The target is the protein with UniProt accession Q9ZU90.

Target sequence: MKTELEEEEEEEWRSVHEVLLIVLPYLHSLFELLSMIRVSRSLRDAIRDETALWTKLVIEPPLSSRLTDDILSEFSSKSAGKLKTLILRQCLMVTNKGLRRVVDANPLITKIIVPGCSGLTPEGIMECVESLSKNNHKLETLHINGVNGFTKQHLSALYTYLSSEGTIDLEVCPKCDEVRMIPSCSRESCNQKQRKCRGCWLCIPRCAECAVCLVGSDTESQEAACGNDDVLCLECWLVLPKCRFCNKPYCTNHSSRRHEIAITDAASRPSFECEACYYRAGTNPYEVDYQI

Starting minibinder sequence: TDQERINDYMQEANELQDEGNYELAVLMFMLAIFISREHNDKTMVAQIYNRLATLFSQMGNHELAIWWYRFALDVATELGDQETIQDVRDELERIKSQHE

Backbone model:
């Protein structure tokens, strides 16, 4: 009995640590790590002591709304200068100075992915990338879509700091000649060398959900509830939930705009109402006048 | 197949959670959520978020439970899943009313 109990405890302890090592490559965000830290002291200590967990720092909602330059420095410091991947999504309070501090402390960074960080500027990004390049270090990935004001000169200079196979998520749009994100198109009929669908969102009509191009006689666009002339391919339109009144869906990015119908509503109930239908009908003082 | 792997991880995680082995339960949920995200299985992602929220509520960490319920609510809203939306709202109201 004593021996069996000791064996079970060893297997359980060894199993937790072994499973953690298997989970490491799949951990996505700081919020997930901080949540697991709250599960037990044993898991907290294992996560704190495992330096491989801290070579990648991913901060996204909800933590991103609270992220200041000082907090960013605090969490990036847990890598002890070995941070390789920095992903900040919608971190509106992070400034050029905050990013520069992280980069200066972590000369091994190979991936910087900062979508929606409106406190950053092209000049701030250039300074960080220049700082990383000083020791023959080559950045592999730079995703900066959402930082306004990049020029062709910026883009050209950035590529001199990247590895030969490094990627930037911006390029010169072949249609408007501006530095833009150019979505890839997954249509079988679209070949990146043979198709006229290469272009930014302003130049090429695309499905708001899957980004496939909607040009050509064999493609039909469907109206979305999202507004701003957003359209969908038929395939996405068919699978997305629809407004009960106008039969238009939101894309996934705009699904929070749905007006969900309370289960206690006395009238016949669609699953949701889009904003346009909600505000068109929301002030009707004769809601039951068709019942006579 | 990946669907069979998700189901196995979920079953194991639920059993571990029922036994109070929250350490391994959380890790199994994280494996299931990774595969579910790769397959864009948003129904499964919402279920896992809900189970994580329940796990943190069982541990008495109501602040984290509320955030994981909010994640579940966001995904259920994308799906138009009214039953899940209402269930999560009821749980959020229950937790908030107990701590005022």
């Amino acid at each position: 009995m004593k021996t069996e109990l000791e064996e079970e405890e060893e297997e359980e302890w060894r199993s937790v640590h072994e499973v953690l090592l298997i989970v490491l490559p799949y951990l996505h965000s700081l919020f997930e790590l901080l949540s697991m830290i709250r599960v037990s002291r044993s898991l907290r200590d294992a996560i704190r002591d495992e330096t491989a967990l801290w070579t990648k720092l991913v901060i996204e909602p909800p933590l991103s709304s609270r992220l200041t330059d000082d907090i960013l420095s605090e969490f990036s410091s847990k890598s002890a200068g070995k941070l390789k991947t920095l992903i900040l999504r919608q971190c509106l309070m992070v400034t050029n100075k905050g990013l520069r501090r992280v980069v200066d402390a972590n000369p091994l960074i190979t991936k910087i992915i900062v979508p929606g960080c409106s406190g950053l500027t092209p000049e701030g990004i250039m300074e960080c990338v220049e700082s990383l390049s000083k020791n023959n270090h080559k950045l592999e990935t730079l995703h900066i879509n959402g930082v306004n004001g990049f020029t062709k000169q910026h883009l050209s200079a950035l590529y001199t700091y990247l590895s030969s196979e490094g990627t930037i998520d911006l390029e010169v749009c072949p249609k408007c000649d501006e530095v833009r994100m150019i979505p890839s198109c997954s249509r079988e009929s679209c070949n990146q060398k043979q198709r006229k669908c290469r272009g930014c969102w302003l130049c090429i009509p695309r499905c708001a959900e899957c980004a496939v191009c909607l040009v050509g006689s064999d493609t039909e666009s469907q109206e979305a509830a999202c507004g701003n002339d957003d359209v969908l391919c038929l395939e996405c339109w068919l699978v997305l939930p629809k407004c009960r009144f106008c039969n238009k869906p939101y894309c996934t990015n705009h699904s929070s705009r749905r007006h969900e119908i309370a289960i206690t509503d006395a009238a016949s109930r669609p699953s949701f109402e889009c904003e346009a239908c909600y505000y068109r009908a929301g002030t009707n003082p004769y809601e039951v006048d068709y019942q006579i | 197949t990946d669907q069979e792997r998700i189901n196995d991880y979920m079953q194991e995680a639920n059993e571990l959670q029922d036994e109070g082995n929250y350490e391994l339960a959380v890790l199994m949920f994280m494996l299931a959520i990774f595969i579910s995200r790769e397959h864009n299985d948003k129904t499964m992602v919402a279920q896992i978020y809900n189970r994580l929220a329940t796990l943190f509520s069982q541990m008495g960490n109501h602040e984290l439970a509320i955030w994981w319920y909010r994640f579940a609510l966001d995904v259920a809203t994308e799906l138009g899943d009214q039953e899940t939306i209402q269930d999560v709202r009821d749980e959020l109201e229950r937790i908030k009313s107990q701590h005022e």

All structures and binding effects here are computed, so experiments might show something different.

## Design 1: M59W/Q82N

Binder M59, in helix 3, rests against target V39, while Q82, in helix 5, has no steady partner. M59W/Q82N seems to diminish predicted affinity, so the starting sequence remains the baseline.

W59 still meets target V39, and N82 reaches target I263, P270 and the S268 backbone. However, binder F56, L64 and W67 lose target S35, F31 and P62, respectively. The bulky tryptophan may disturb neighbouring packing, though neither mutation is tested alone.

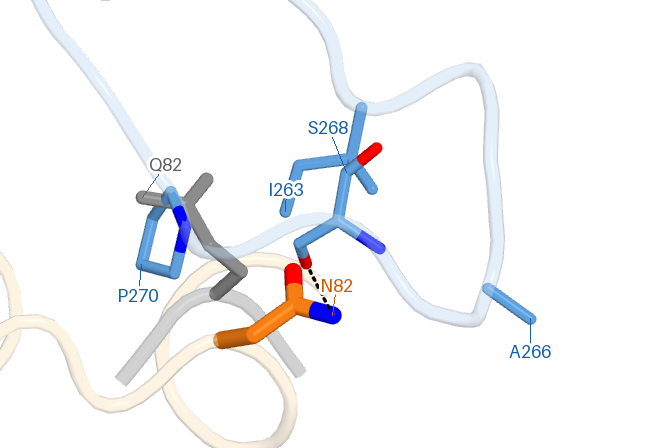
Q82N near target I263, S268 and P270, with the old side chain (gray) overlaid on the new pose, the new one orange and target residues blue. In every panel, a dashed line is a polar contact in that particular model; a bond that most other predictions lack is treated as absent in the text.

## Design 2: M28A/M30F

In binder helix 2, M28 grazes target V19, and M30 lies against target E32 and M36. Carrying M28A/M30F, the binder is predicted to bind like the baseline.

F30 keeps methionine's partners, and A28 makes no lasting contact. Position 30 apparently accommodates a ring, while M28 may contribute little.

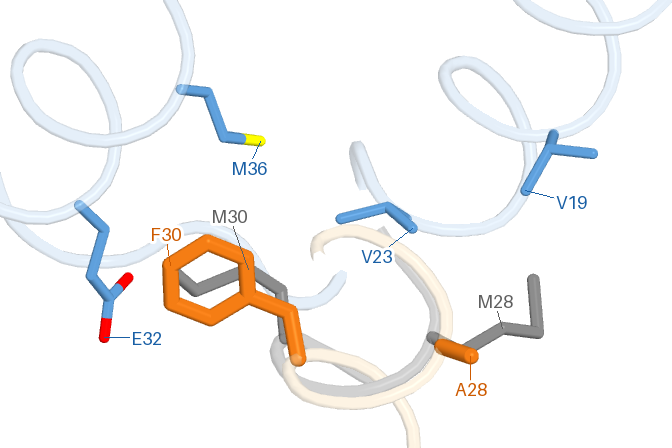
M28A/M30F with target V19, V23, E32 and M36.

## Design 3: M30F/E63D

Binder M30 touches target E32 and M36; E63, in helix 4, has no regular partner. The modelled grip of the M30F/E63D variant neither tightens nor loosens.

F30 additionally reaches target V23 and L27, and D63 forms a salt bridge with target R38. These extra contacts bring no evident benefit, and the baseline stays.

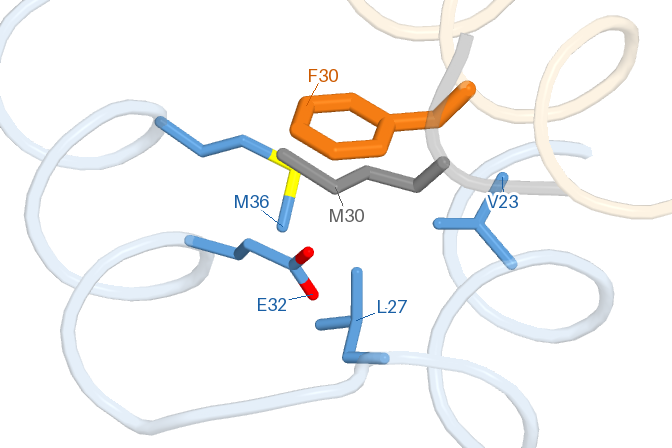
M30F among target V23, L27, E32 and M36.

## Design 4: M30F/N61D

Binder M30, beside target E32 and M36, now changes along with loop residue N61, which brushes target R38. M30F/N61D seems to leave computed affinity intact.

F30 retains the same partners, and D61 pairs with target R38. An exposed salt bridge may barely repay the cost of shedding water.

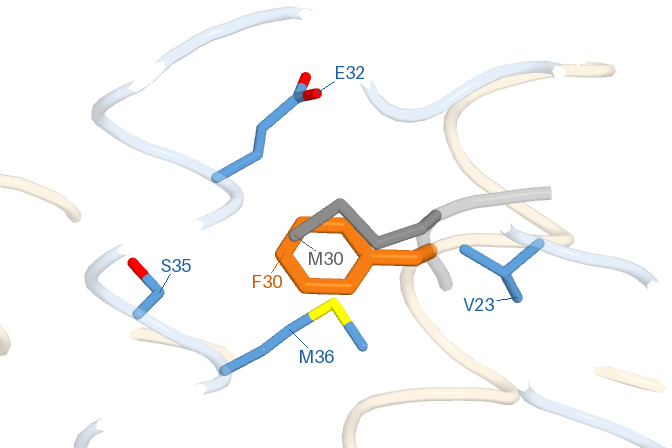
M30F with target V23, E32, S35 and M36.

## Design 5: M30F/I33L

Binder M30 contacts target E32 and M36, while I33, a helical turn away, has no steady target contact. With M30F/I33L, the binder is expected to bind better, and this becomes the baseline.

F30 touches target V23, L27, E32 and M36, as it does without benefit in design 3. That points toward L33, although it only skims target E32. Leucine favors helices more than β-branched isoleucine does, so it may steady helix 2.

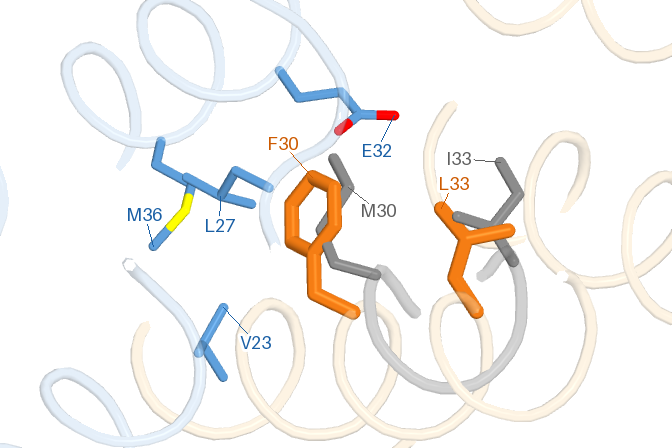
M30F/I33L beside target V23, L27, E32 and M36.

## Design 6: L24M/L33I

In binder helix 2, L24 leans on target V16 and L33 skims target E32. The predicted grip of the L24M/L33I variant loosens.

M24 adds target V19, while I33 loses the faint contact. Restoring isoleucine may be the cost, but methionine could share the blame.

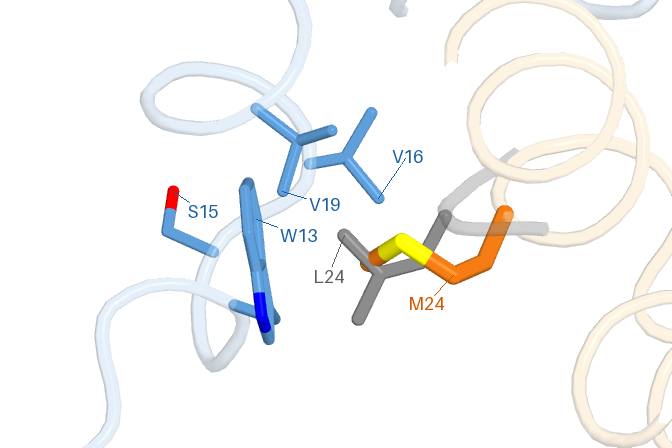
L24M near target W13, S15, V16 and V19.

## Design 7: L33I/Q86E

Binder L33 lightly touches target E32, and Q86, in helix 5, has no steady partner. L33I/Q86E seems to reduce modelled affinity.

Neither new residue engages the target, so direct contacts do not explain the decline. An effect of position 33 within the binder would fit.

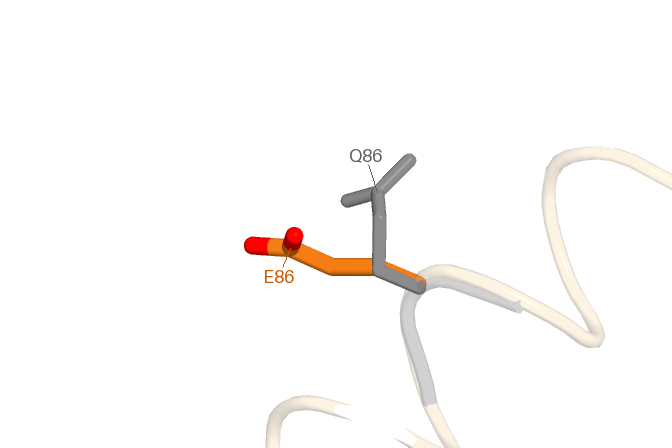
Q86E, with the old binder overlaid on the new pose and no target residue close enough to draw.

## Design 8: L33I/Q86F

Binder L33, at the edge of target E32, again becomes isoleucine, while the unengaged Q86 becomes aromatic. Carrying L33I/Q86F, the binder probably binds worse than the baseline in the prediction.

Neither replacement finds a steady partner, and binder R89 loses its salt bridge to target E260. As the mutation shared by designs 6 to 8, L33I is the likeliest liability.

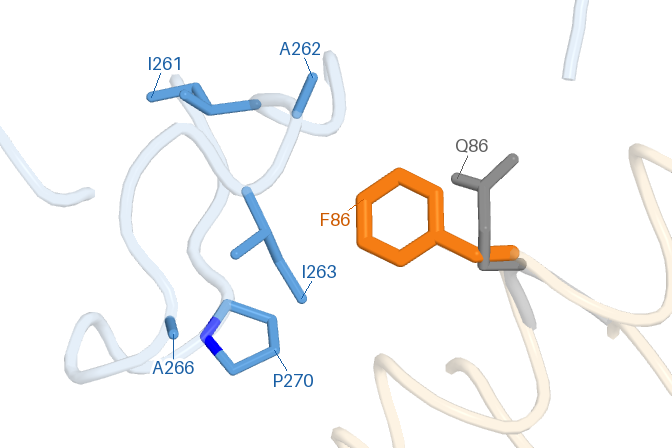
Q86F with target I261, A262, I263, A266 and P270.

## Design 9: H39L/N61E/L64F

Binder H39, in helix 2, has no stable target contact. N61 brushes target R38, and L64, in helix 4, sits against target F31, S35 and R38. The computed grip of the H39L/N61E/L64F variant tightens, and all three mutations join the baseline.

E61 lies along target R38 and forms a salt bridge with it. F64 adds target L34 to leucine's partners, while L39 remains unengaged. Glutamate's reach, the larger ring and a steadier helix could each help; their shares are unresolved.

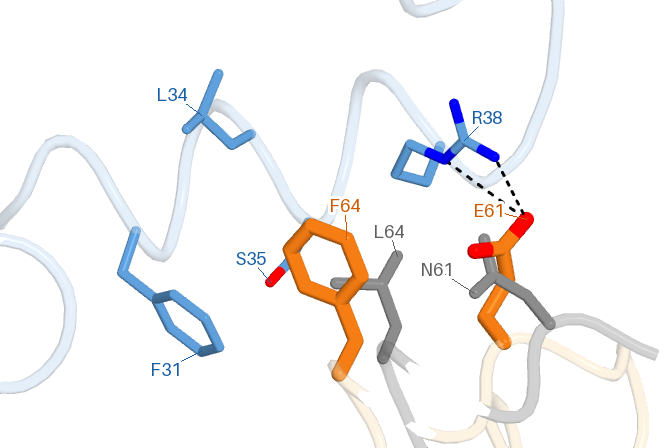
N61E/L64F with target F31, L34, S35 and R38.

## Design 10: W67Y

Binder W67, in helix 4, covers target F31 and P62. W67Y seems to preserve predicted affinity and is not carried forward.

Y67 keeps both partners, suggesting that a smaller aromatic ring suffices for this nonpolar patch.

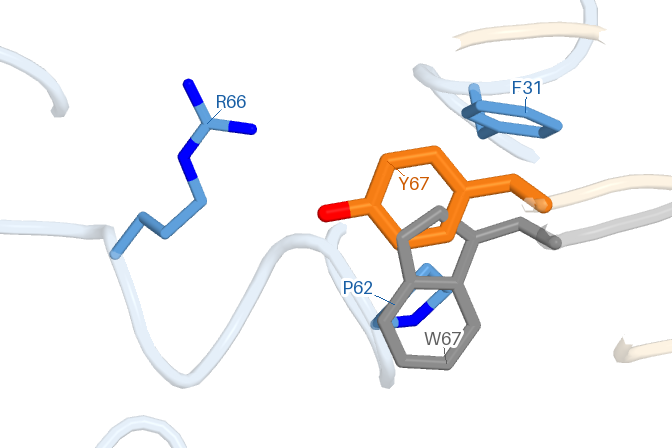
W67Y beside target F31, P62 and R66.

## Design 11: M59L/W67Y/F71L

Binder M59 meets target V39, while W67 and its helix 4 neighbour F71 share target F31 and P62. With M59L/W67Y/F71L, the binder is predicted to bind like the baseline, which stays.

The pose shifts, but the replacements retain those partners. Y67 also reaches target L63 and hydrogen-bonds to target R66. These positions appear tolerant of changes that preserve nonpolar packing.

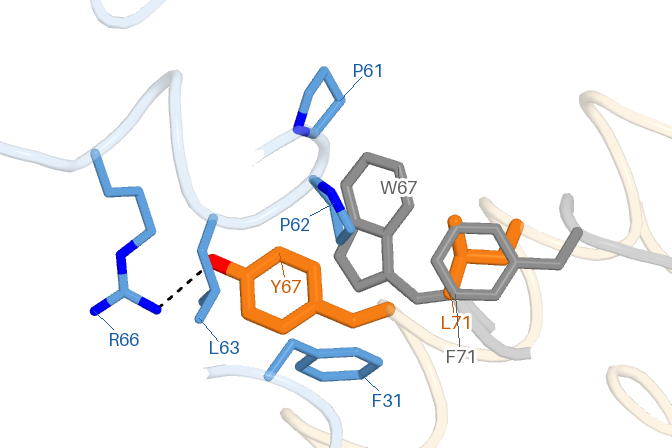
W67Y/F71L with target F31, P61, P62, L63 and R66.

## Design 12: L33I/L39H/E61N

In this baseline, binder L33 and L39 lack steady target contacts, while E61 pairs with target R38. The modelled grip of the L33I/L39H/E61N variant loosens.

The pose moves, and N61 only grazes target R38. The lost salt bridge and the return of I33 are both plausible causes. Binder F30 and F64 remain, so they appear insufficient to sustain the gains.

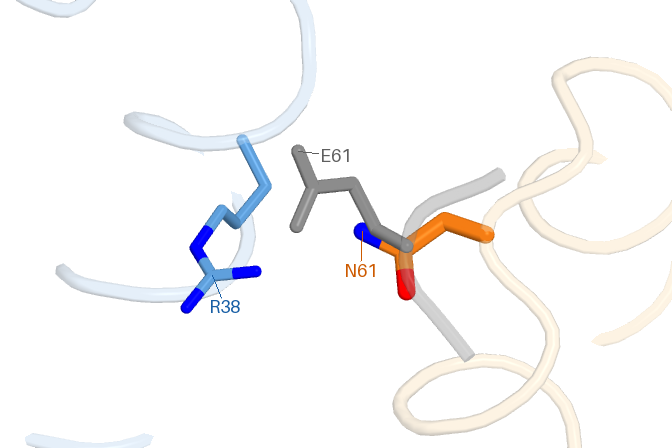
E61N beside target R38.

## Design 13: L24M/R70E/D90E

Binder L24 touches target W13 and V16; R70 in helix 4 and D90 in helix 5 have no regular partners. L24M/R70E/D90E seems to lower computed affinity.

M24 meets target S15 and V16, E70 just reaches target P62, and E90 stays unengaged. Binder E23 loses packing against target V16 and S40, and binder L27 also leaves V16. Methionine may unsettle this end of helix 2, though the charge reversal at position 70 could also matter.

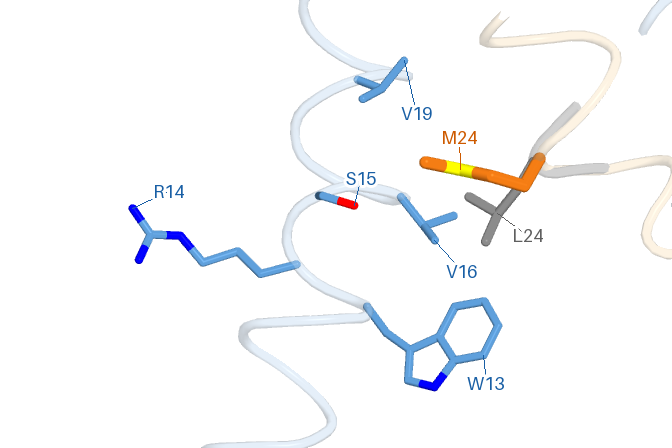
L24M near target W13, R14, S15, V16 and V19.

## Design 14: R70Q/F71L

Binder R70 has no steady partner, and F71 rests on target F31 and P62. Carrying R70Q/F71L, the binder is expected to bind slightly better, making this the baseline.

L71 keeps both partners, and Q70 gains none. In a shifted pose, binder W67 reaches target L63 and R66, and binder T77 makes a backbone hydrogen bond to target R258. Helix 4 may settle more comfortably, but F71L brings no net gain in design 11, so the credit stays with the pair.

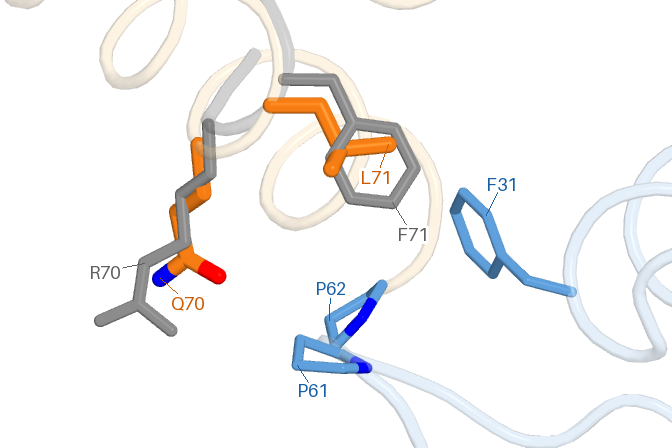
R70Q/F71L with target F31, P61 and P62.

## Design 15: F30I

Binder F30 lies against target L27, E32 and M36. The predicted grip of the F30I variant is about unchanged, and the baseline keeps F30.

I30 touches target V23, L27 and M36, suggesting that this site needs nonpolar bulk but not necessarily a ring.

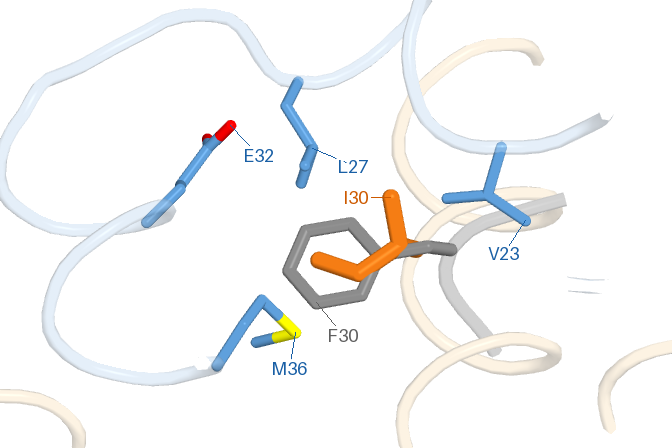
F30I among target V23, L27, E32 and M36.

## What the predictions favor

The best overall is design 14, which carries M30F/I33L/H39L/N61E/L64F/R70Q/F71L and is predicted to bind far better than the start, with a confidently modelled interface.

Final sequence: TDQERINDYMQEANELQDEGNYELAVLMFFLALFISRELNDKTMVAQIYNRLATLFSQMGEHEFAIWWYQLALDVATELGDQETIQDVRDELERIKSQHE

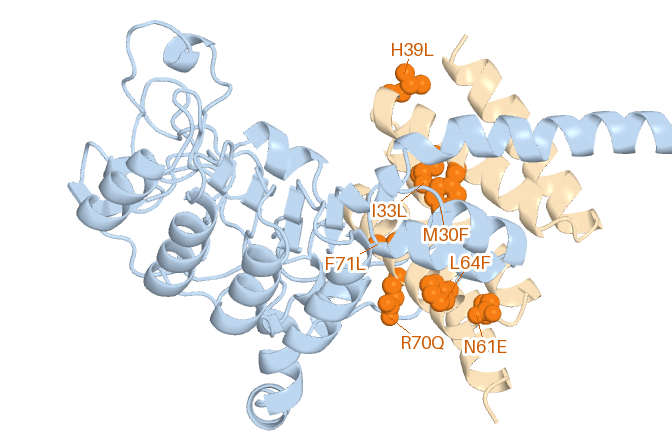
The final complex, with the target pale blue, the binder pale orange and side chains that differ from the start as orange spheres.

The predictions favor a broad hydrophobic face. On helix 2, binder L24, V26, L27, F30, L31 and F34 cover target V16, V19, L20, V23, Y26, L27, M36 and V39. Binder F56 and M59 also meet target V39, while binder F64, W67, W68 and L71 surround target F31. There is latitude here: position 30 accepts methionine, phenylalanine or isoleucine, 67 tryptophan or tyrosine, and 71 phenylalanine or leucine.

Around this face, the favored design offers complementary charges. Binder E61 and E63 pair with target R38 and R66, and binder R37 and R89 with target E32 and E260. Binder E23 hydrogen-bonds to target S40 and S42, as binder W68 does to target S35. An added salt bridge does not guarantee a predicted gain, as the aspartates at 61 and 63 show.

Finally, the predictions favor leucine over isoleucine at binder position 33, despite its minimal target contact. They also suggest avoiding methionine at 24 and tryptophan at 59, although each appears only alongside other mutations.